# A nanobody against an AraC-type domain, mutation by mutation

The target was the AraC-type arabinose-binding/dimerisation domain-containing protein from Streptosporangiaceae.

Target sequence: MSTHVFFEPHEWSFQKLGHRGKLFESSSAVTSSNHLIIEIHGRLPAWLCQLECDFVYYVLEGHGTFHFEDRQENCKQGNLVTIPRGTKFTYEGDALKMLLTSTPPWGPAQERVFDDED

Starting nanobody (VHH), numbered sequentially along the chain: EVQLLESGGGEVQPGGSLRLSCAASGFTSIGAVMHWYRQAPGKQREWVSTIYKGDETDYAESVKGRFTISRDNAKNTLYLQMSSLRAEDTAVYYCARVDDRDKTAMVWGQGTLVTVKP

Co-folded model of the target and the binder:
Amino acid sequence: MSTHVFFEPHEWSFQKLGHRGKLFESSSAVTSSNHLIIEIHGRLPAWLCQLECDFVYYVLEGHGTFHFEDRQENCKQGNLVTIPRGTKFTYEGDALKMLLTSTPPWGPAQERVFDDED
Amino acid sequence: EVQLLESGGGEVQPGGSLRLSCAASGFTSIGAVMHWYRQAPGKQREWVSTIYKGDETDYAESVKGRFTISRDNAKNTLYLQMSSLRAEDTAVYYCARVDDRDKTAMVWGQGTLVTVKP
Repeated sequence: MSTHVFFEPHEWSFQKLGHRGKLFESSSAVTSSNHLIIEIHGRLPAWLCQLECDFVYYVLEGHGTFHFEDRQENCKQGNLVTIPRGTKFTYEGDALKMLLTSTPPWGPAQERVFDDED
Repeated sequence: EVQLLESGGGEVQPGGSLRLSCAASGFTSIGAVMHWYRQAPGKQREWVSTIYKGDETDYAESVKGRFTISRDNAKNTLYLQMSSLRAEDTAVYYCARVDDRDKTAMVWGQGTLVTVKP
């Protein structure tokens, strides 16, 4: 077994906000970011803003729509979605599965969760 | 001005129950996304629970099945029903939401102390 190749985890690390995620153990080797598998059916029930983390999603399966203050953008398998820190967003999907990278590693104190104002 | 006031804290035996209240006044509404956080002595403030617009709820894993967040919009009051309390639940409990005018800012209450006796 190699310490450089990580398998997709079997256990969900969290399930909230209408989505669920699995945290790769890669943070034991790479401390500048963390990586998660994210799955969602439906729409997040709130908007998010990461104050200190850049989020990058890569779509593994399914399709979805990311909503920003001034636009929305569709995504599908093979697409990369970038969410620089300070960006207000929400998203929805139908069987949407993505790889999320947070740089630096995500923590709860910097996340803001608020109403859909539209 | 925005004001959130927690109450209902106190001393309780292990296995006991308490209900915390968070009353909003002024222009503040508890009909938005609302949170409970807690801070144990010498530790960082941690997320406990969230209630979303439409009354969906999420909980930290450490309190799932024991705590229930709810609200009464007519009384402009948020609640946290705590049961099966443990020593590890000893903390100052805060209600919070994002600021309406600046979604990067949090509005916090003053806190109410819950002490679970050893």

None of these binders was made or assayed; all structures and binding effects are predictions.

## Round 1: V98I

The binder's Val98, in CDR3, rested against Arg112 and Phe114 on a strand of the target, and V98I enlarged it by one carbon. When binding was assessed, the variant was predicted to bind far less strongly than the current lead, the starting design.

It had no reliable bound pose, so there were no new contacts to read. Isoleucine is hydrophobic and beta-branched like valine, which suggested a problem of space. The starting design stayed.

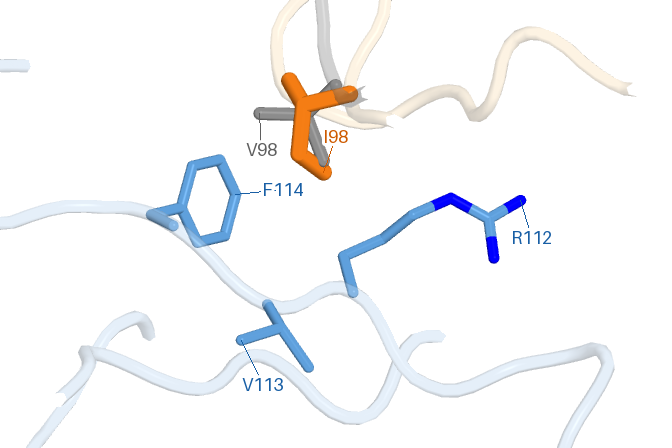
V98I, with the old side chain in gray, the new one in orange and target residues Arg112, Val113 and Phe114 in blue. Dashes in these pictures mark polar contacts in a single prediction; some don't hold up in repeat predictions, and the text doesn't count them.

## Round 2: D55G and T104F

D55G removed a CDR2 carboxylate that had no lasting contact with the target. T104F put an aromatic ring in CDR3, where Thr104 touched the target's Leu51 and made a backbone hydrogen bond to its Arg112. After these mutations, the predicted affinity was far lower.

The complex could not be modelled with confidence. Glycine may have loosened CDR2, but this pair alone could not assign the blame.

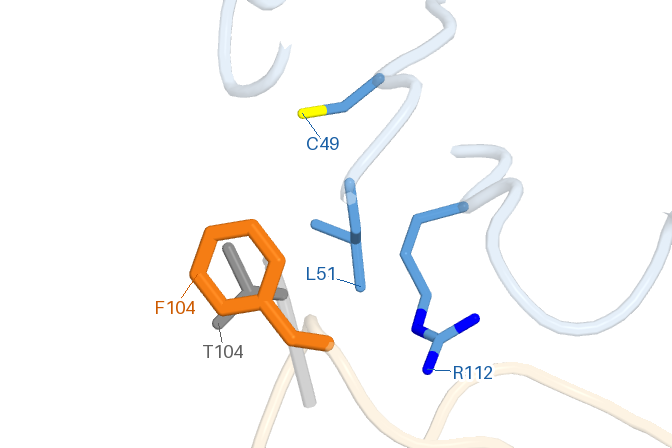
T104F beside target residues Cys49, Leu51 and Arg112.

## Round 3: V98I and T104L

Both mutations added aliphatic bulk to CDR3, where Val98 met the target's Arg112 and Phe114, and Thr104 its Leu51 and Arg112. Compared with the current lead, they produced far looser binding in the prediction.

No convincing pose emerged. V98I had done as much by itself, so I learned little about leucine at 104.

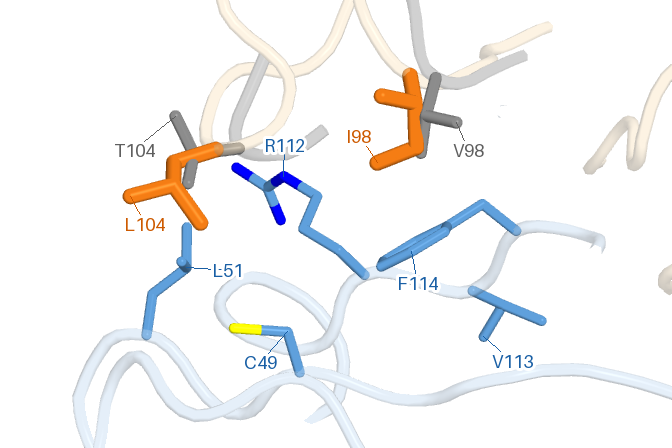
V98I and T104L with target residues Cys49, Leu51, Arg112, Val113 and Phe114.

## Round 4: V33I and Y52F

V33I enlarged a CDR1 valine that lay against the target's Phe114 and Asp115, with a backbone hydrogen bond to the latter. Y52F took the hydroxyl from a CDR2 tyrosine that covered the target's Leu17, Pro45 and Ala46. If I had to sum up the prediction in a word, it would be worse, and by a long way.

The binder found no settled position. Crowding at 33 and the loss of a polar group at 52 were both plausible causes.

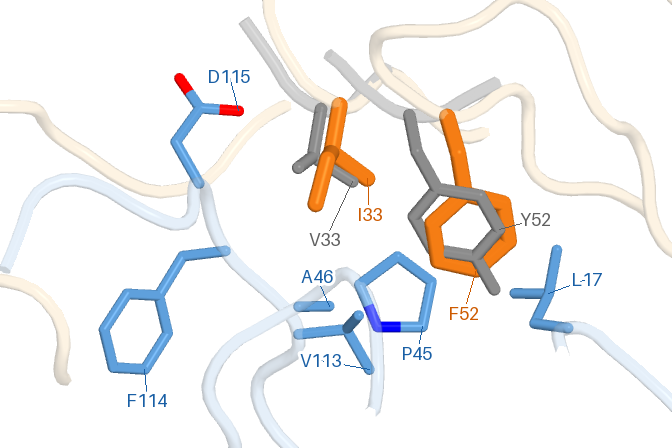
V33I and Y52F among target residues Leu17, Pro45, Ala46, Phe114 and Asp115.

## Round 5: A32L and V33I

These mutations enlarged neighbours in CDR1. Ala32 only grazed the target's Asp115, while Val33 sat against that residue and Phe114. Modelled with the target, the variant appeared to be a far weaker binder than the current lead.

Its placement was too uncertain to interpret. V33I had now appeared in two poor pairs, hinting at limited room, although the leucine could also have contributed.

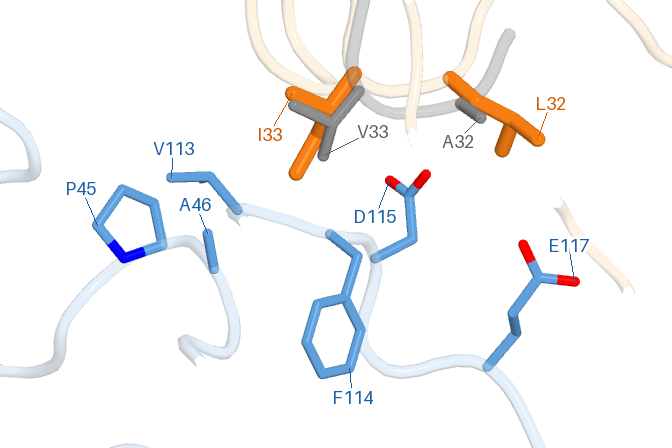
A32L and V33I near target residues Pro45, Ala46, Phe114, Asp115 and Glu117.

## Round 6: K103Y and T104D

In CDR3, Lys103 lay along the target's Lys88 and Phe114 and formed a salt bridge with its Glu117, while Thr104 met its Leu51 and Arg112. Assessed for binding, the variant carrying K103Y and T104D was expected to bind far less strongly than the current lead.

There was no dependable model of the complex. Tyrosine cannot form that salt bridge, and aspartate would bring a charge beside a hydrophobic leucine, so either could have been costly.

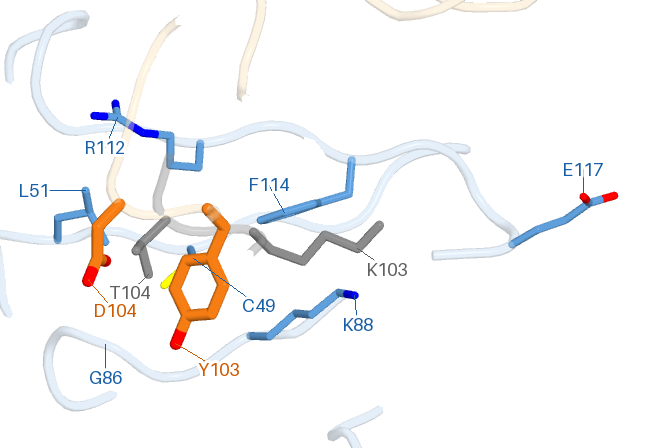
K103Y and T104D with target residues Leu51, Lys88, Arg112, Phe114 and Glu117.

## Round 7: H35I

His35 in CDR1 leaned on the target's Val113. After H35I replaced its flat, polar ring with a branched hydrocarbon, the computed affinity was far lower.

The binder could not be placed reliably. Isoleucine might seem a natural partner for valine, but I inferred that the histidine's shape or hydrogen-bonding ability mattered more than hydrophobicity.

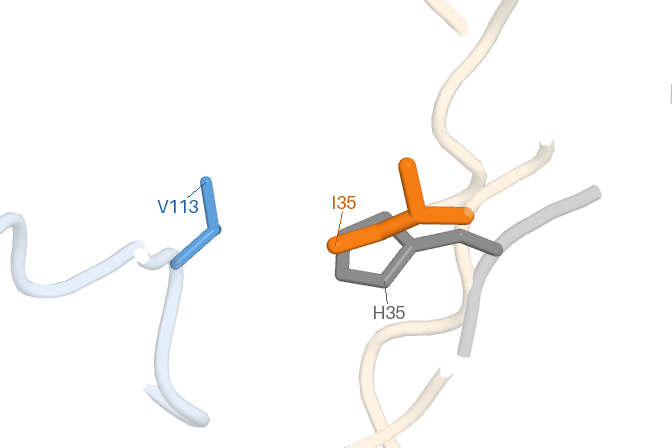
H35I next to target residue Val113.

## Round 8: M106W

Met106 in CDR3 lay against the target's Arg112, and M106W exchanged its flexible chain for an indole. Compared with the current lead, this produced far looser predicted binding.

No trustworthy pose resulted. Tryptophan often stacks well on arginine, but it needs room and a suitable angle, and methionine probably adapted more easily to this spot.

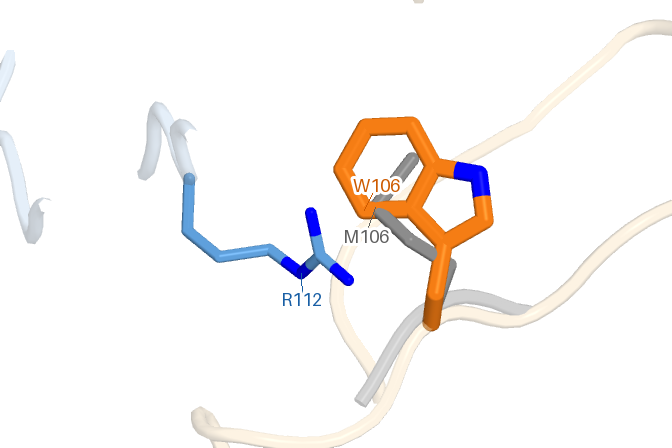
M106W beside target residue Arg112, with the variant superimposed on the earlier design's pose.

## Round 9: V33I and V98I

The binder's Val33 and Val98 both touched the target's Phe114, with the first also reaching Asp115 and the second Arg112. Each became isoleucine. In a word, predicted binding was worse, and greatly so.

The modelling gave no clear binding mode. Enlarging the CDR1 valine evidently did not compensate for V98I, and the starting design remained the current lead.

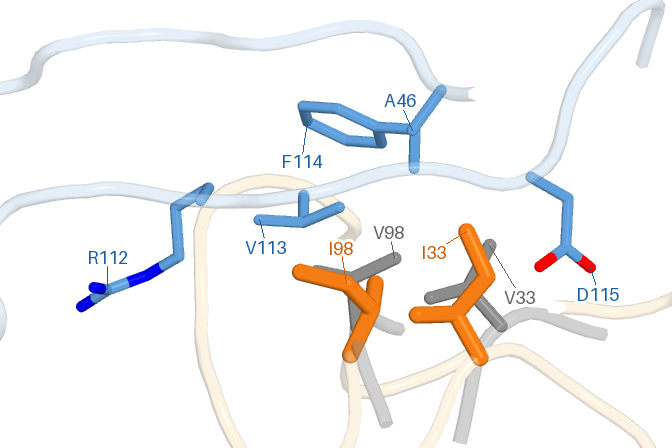
V33I and V98I with target residues Ala46, Arg112, Val113, Phe114 and Asp115.

## Round 10: E56Q and D100P

E56Q neutralized a CDR2 glutamate that brushed the target's Pro45. D100P put proline in CDR3, where Asp100 had no consistent partner on the target. Modelled in the complex, the variant appeared to be a stronger binder than the current lead.

Gln56 settled against the target's Leu17, and Pro100 lightly touched its Asp118. Elsewhere, the binder's Lys53 gained a salt bridge to the target's Glu117, and the binder's Lys103 came to rest on Asp118. Shedding two negative charges may have eased the approach to the target's acidic tail, and proline may have steadied CDR3. Neither mutation was isolated, and both were carried forward.

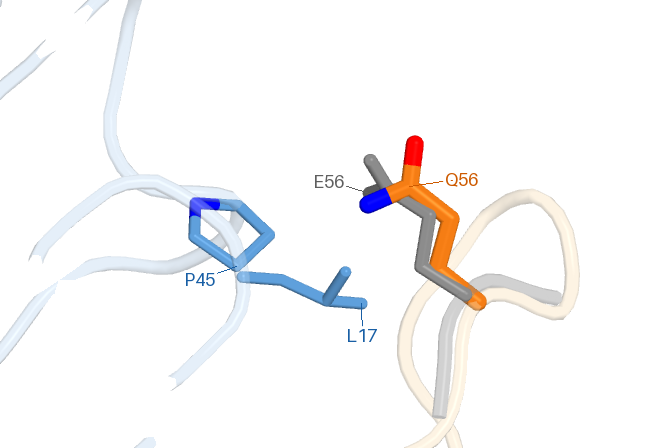
E56Q beside target residues Leu17 and Pro45.

## Round 11: A32I

Ala32 in CDR1 now skimmed the target's Asp115 and Asp118. When binding was assessed for A32I, the variant was predicted to bind less strongly than the current lead.

Isoleucine made the same marginal contacts, which left the drop unexplained. Perhaps a larger hydrophobe was poorly suited to the nearby carboxylates. Alanine was kept.

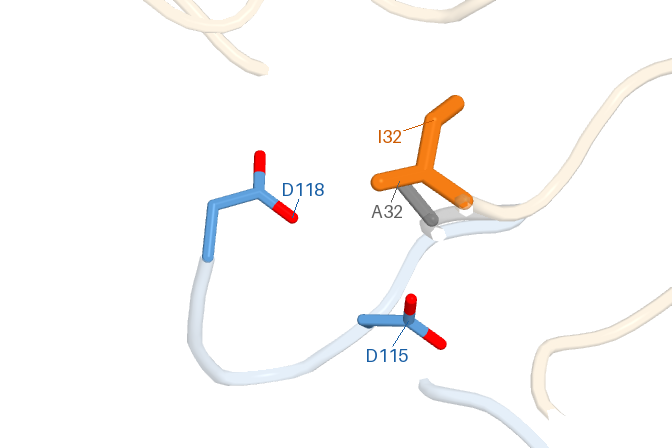
A32I near target residues Asp115 and Asp118.

## Round 12: T104F

Thr104 in CDR3 still touched the target's Leu51 and held its Arg112 through a backbone hydrogen bond. After T104F alone, the predicted affinity was higher.

Phe104 kept both interactions and also reached the target's Cys49. The binder's Lys53 added a salt bridge to the target's Asp115, while the binder's Lys103 lost its packing against Asp118. The ring probably covered the hydrophobic patch of Cys49 and Leu51 more fully than threonine could. This suggested that the trouble in round 2 came from D55G or from the different background. T104F joined E56Q and D100P in the current lead.

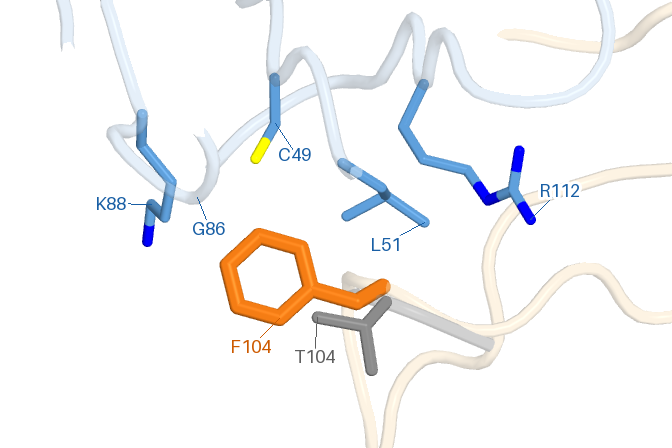
T104F with target residues Cys49, Leu51, Gly86, Lys88 and Arg112.

## Round 13: Y52T and A105P

Y52T shortened the CDR2 side chain spanning the target's Leu17, Pro45 and Ala46. A105P replaced a CDR3 alanine in glancing contact with the target's Arg112. Compared with the current lead, the pair produced looser modelled binding and was dropped.

Thr52 retained Leu17 and Pro45 but lost Ala46, and the binder's Gln56 shifted from Leu17 to Pro45. Pro105 remained as peripheral as alanine. Losing the ring's broad surface seemed the likelier cause, though proline could also have strained CDR3.

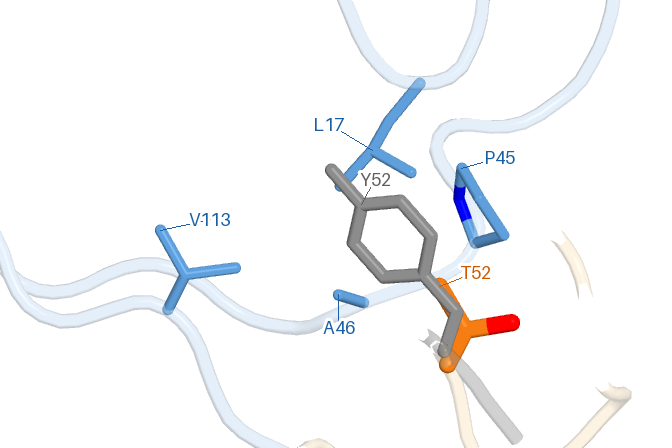
Y52T among target residues Leu17, Pro45, Ala46 and Val113.

## Round 14: V33I and P100E

Val33 in CDR1 now nestled against the target's Val113, Phe114 and Asp115, and Pro100 in CDR3 just reached its Asp118. V33I added bulk, and P100E restored a negative charge. My one-word summary of the prediction was worse, by a wide margin.

No credible pose remained. Isoleucine was again a suspect, but glutamate might also have been repelled by the target's acidic tail. Neither was kept.

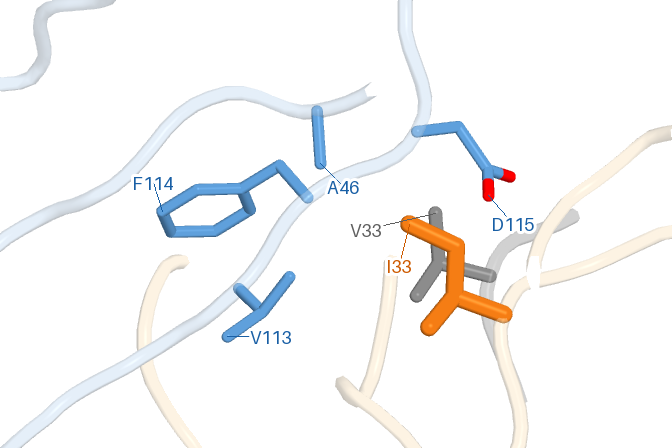
V33I with target residues Ala46, Val113, Phe114 and Asp115.

## Round 15: T57I

Thr57 in CDR2 made only faint contact with the target's Leu17, and T57I made it larger and nonpolar. In the modelled complex, the variant seemed a weaker binder than the current lead.

Ile57 engaged Leu17 no better, and the binder's Lys53 lost its salt bridge to the target's Asp115. A small rearrangement of CDR2 could have explained that indirect loss. Threonine stayed.

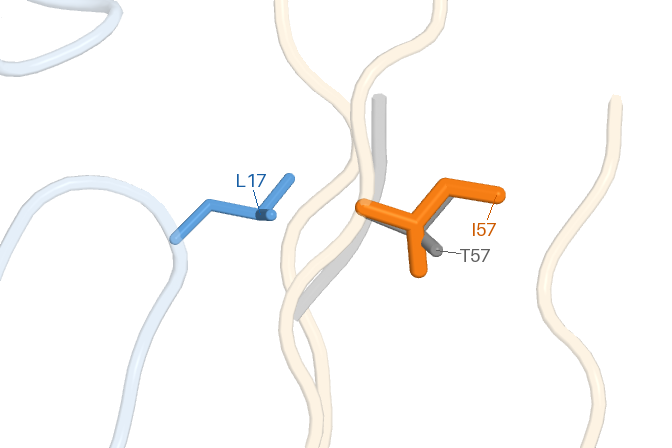
T57I next to target residue Leu17.

## Round 16: V98W

V98W placed an indole where the CDR3 valine met the target's Arg112 and Phe114. On assessment, the variant was computed to bind far less strongly than the current lead.

It had no well-defined position on the target. Arginine and phenylalanine can both be good partners for an aromatic ring, but the result fitted the tight space inferred from V98I.

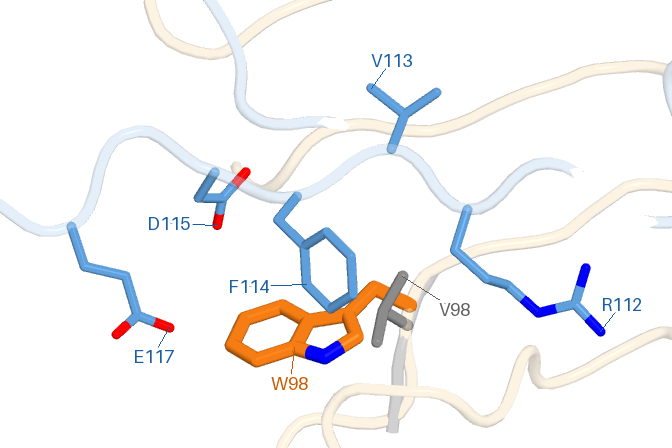
V98W with target residues Arg112, Val113, Phe114, Asp115 and Glu117.

## Round 17: T57D and V98M

T57D introduced a charge where CDR2 grazed the target's Leu17. V98M offered the target's Arg112 and Phe114 a longer, unbranched chain in place of valine. After both mutations, the expected affinity was far lower.

The pose was too doubtful to show why. Methionine may have overfilled position 98 despite its flexibility, but the aspartate could not be excluded as a cause.

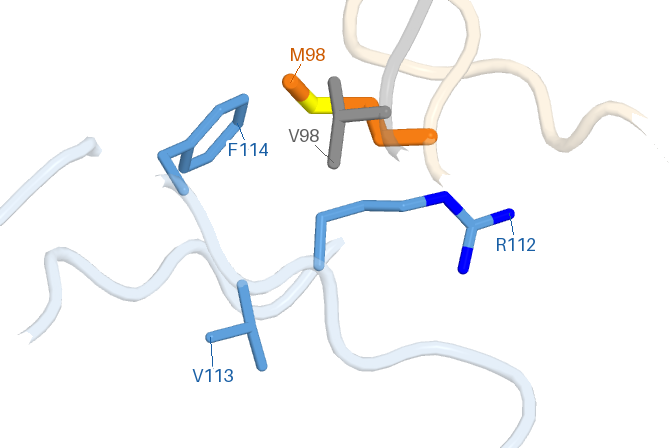
V98M beside target residues Arg112, Val113 and Phe114.

## Round 18: Q56Y

Gln56 in CDR2 rested on the target's Leu17, and Q56Y swapped its amide for a phenol. Set against the current lead, the mutation produced far looser predicted binding.

No secure docking arrangement was found. Tyrosine is neutral too, so simply avoiding glutamate's charge was not enough. The position probably also needed a slim, flexible side chain.

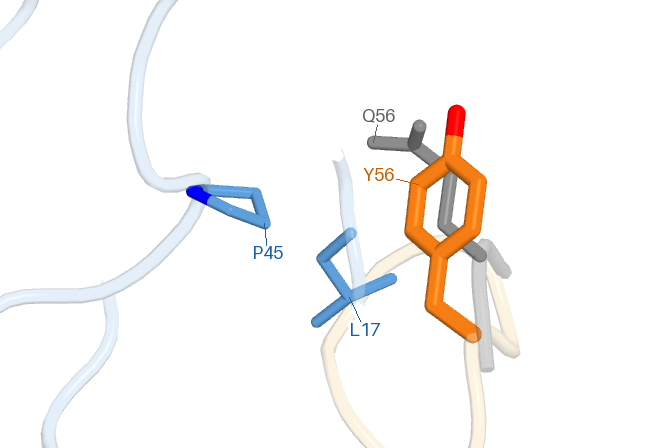
Q56Y near target residues Leu17 and Pro45.

## Round 19: A32T and Y52L

A32T enlarged the CDR1 alanine that brushed the target's Asp118. Y52L replaced the CDR2 ring lying over the target's Leu17, Pro45 and Ala46. Put in a word, the predicted binding was worse, and very much so.

Without a reliable pose I could not apportion the loss. It was consistent with a preference for a small residue at 32 and tyrosine at 52, and the current lead stood.

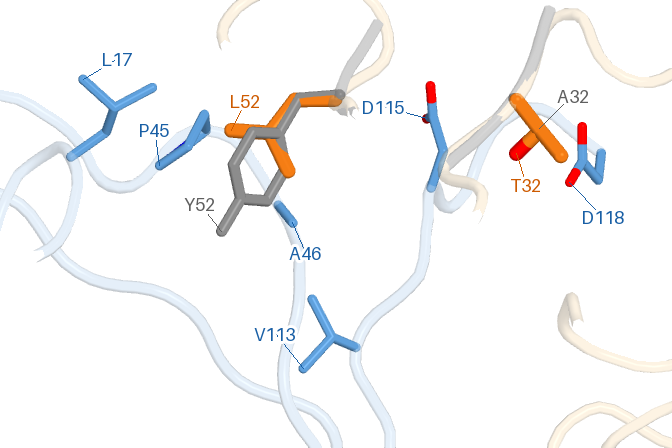
Y52L and A32T, superimposed on the earlier design's pose, with target residues Leu17, Pro45, Ala46, Asp115 and Asp118.

## What the target wanted from a binder

The best design of the series carried E56Q, D100P and T104F. It was predicted to bind far better than the start, with moderate confidence in the modelled interface.

Final sequence: EVQLLESGGGEVQPGGSLRLSCAASGFTSIGAVMHWYRQAPGKQREWVSTIYKGDQTDYAESVKGRFTISRDNAKNTLYLQMSSLRAEDTAVYYCARVDPRDKFAMVWGQGTLVTVKP

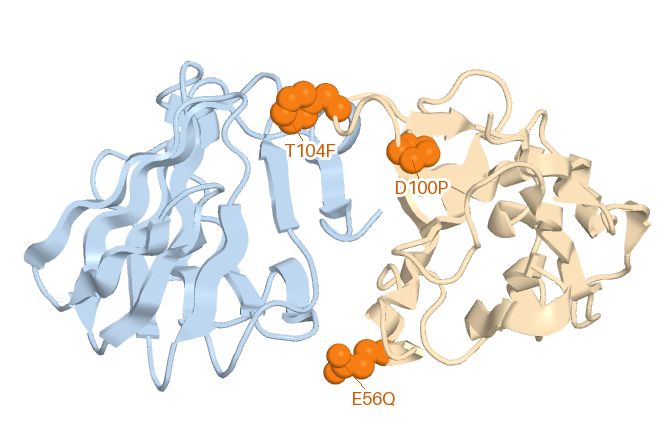
The whole final complex, with the target in pale blue, the binder in pale orange and the side chains changed by E56Q, D100P and T104F as orange spheres.

The predictions favored a close fit along the target's Arg112 to Asp115, supplied by the binder's Val33, His35, Val98 and Met106. In the final model His35 also hydrogen-bonded to the backbone of the target's Val113, which an isoleucine side chain cannot do. Single mutations supported compact valine at 98, histidine at 35 and flexible methionine at 106, whereas the case for valine at 33 rested on pairs. Extra bulk paid off at 104, where phenylalanine covered the target's Cys49 and Leu51, at least with Gln56 and Pro100 present.

Around the target's Lys16, Leu17, Pro45 and Ala46, the models favored a broad tyrosine at binder position 52 and a slender, neutral glutamine at 56, although Tyr52 was never changed alone. The binder's framework Trp47 and CDR2 Asp58, neither of them varied, lay against Lys16, and Asp58 hydrogen-bonded to the Leu17 backbone. The target's acidic tail was met by positive charge, with its Asp115 and Glu117 paired to the binder's Lys53, and its Asp118 to the binder's Arg97.

The predictions argued against enlarging binder positions 32, 98 and probably 33, against tyrosine at 56 or tryptophan at 106, and against isoleucine at 35 or 57. More tentatively, since the evidence came from pairs, they favored keeping acidic side chains away from 56, 57, 100 and 104.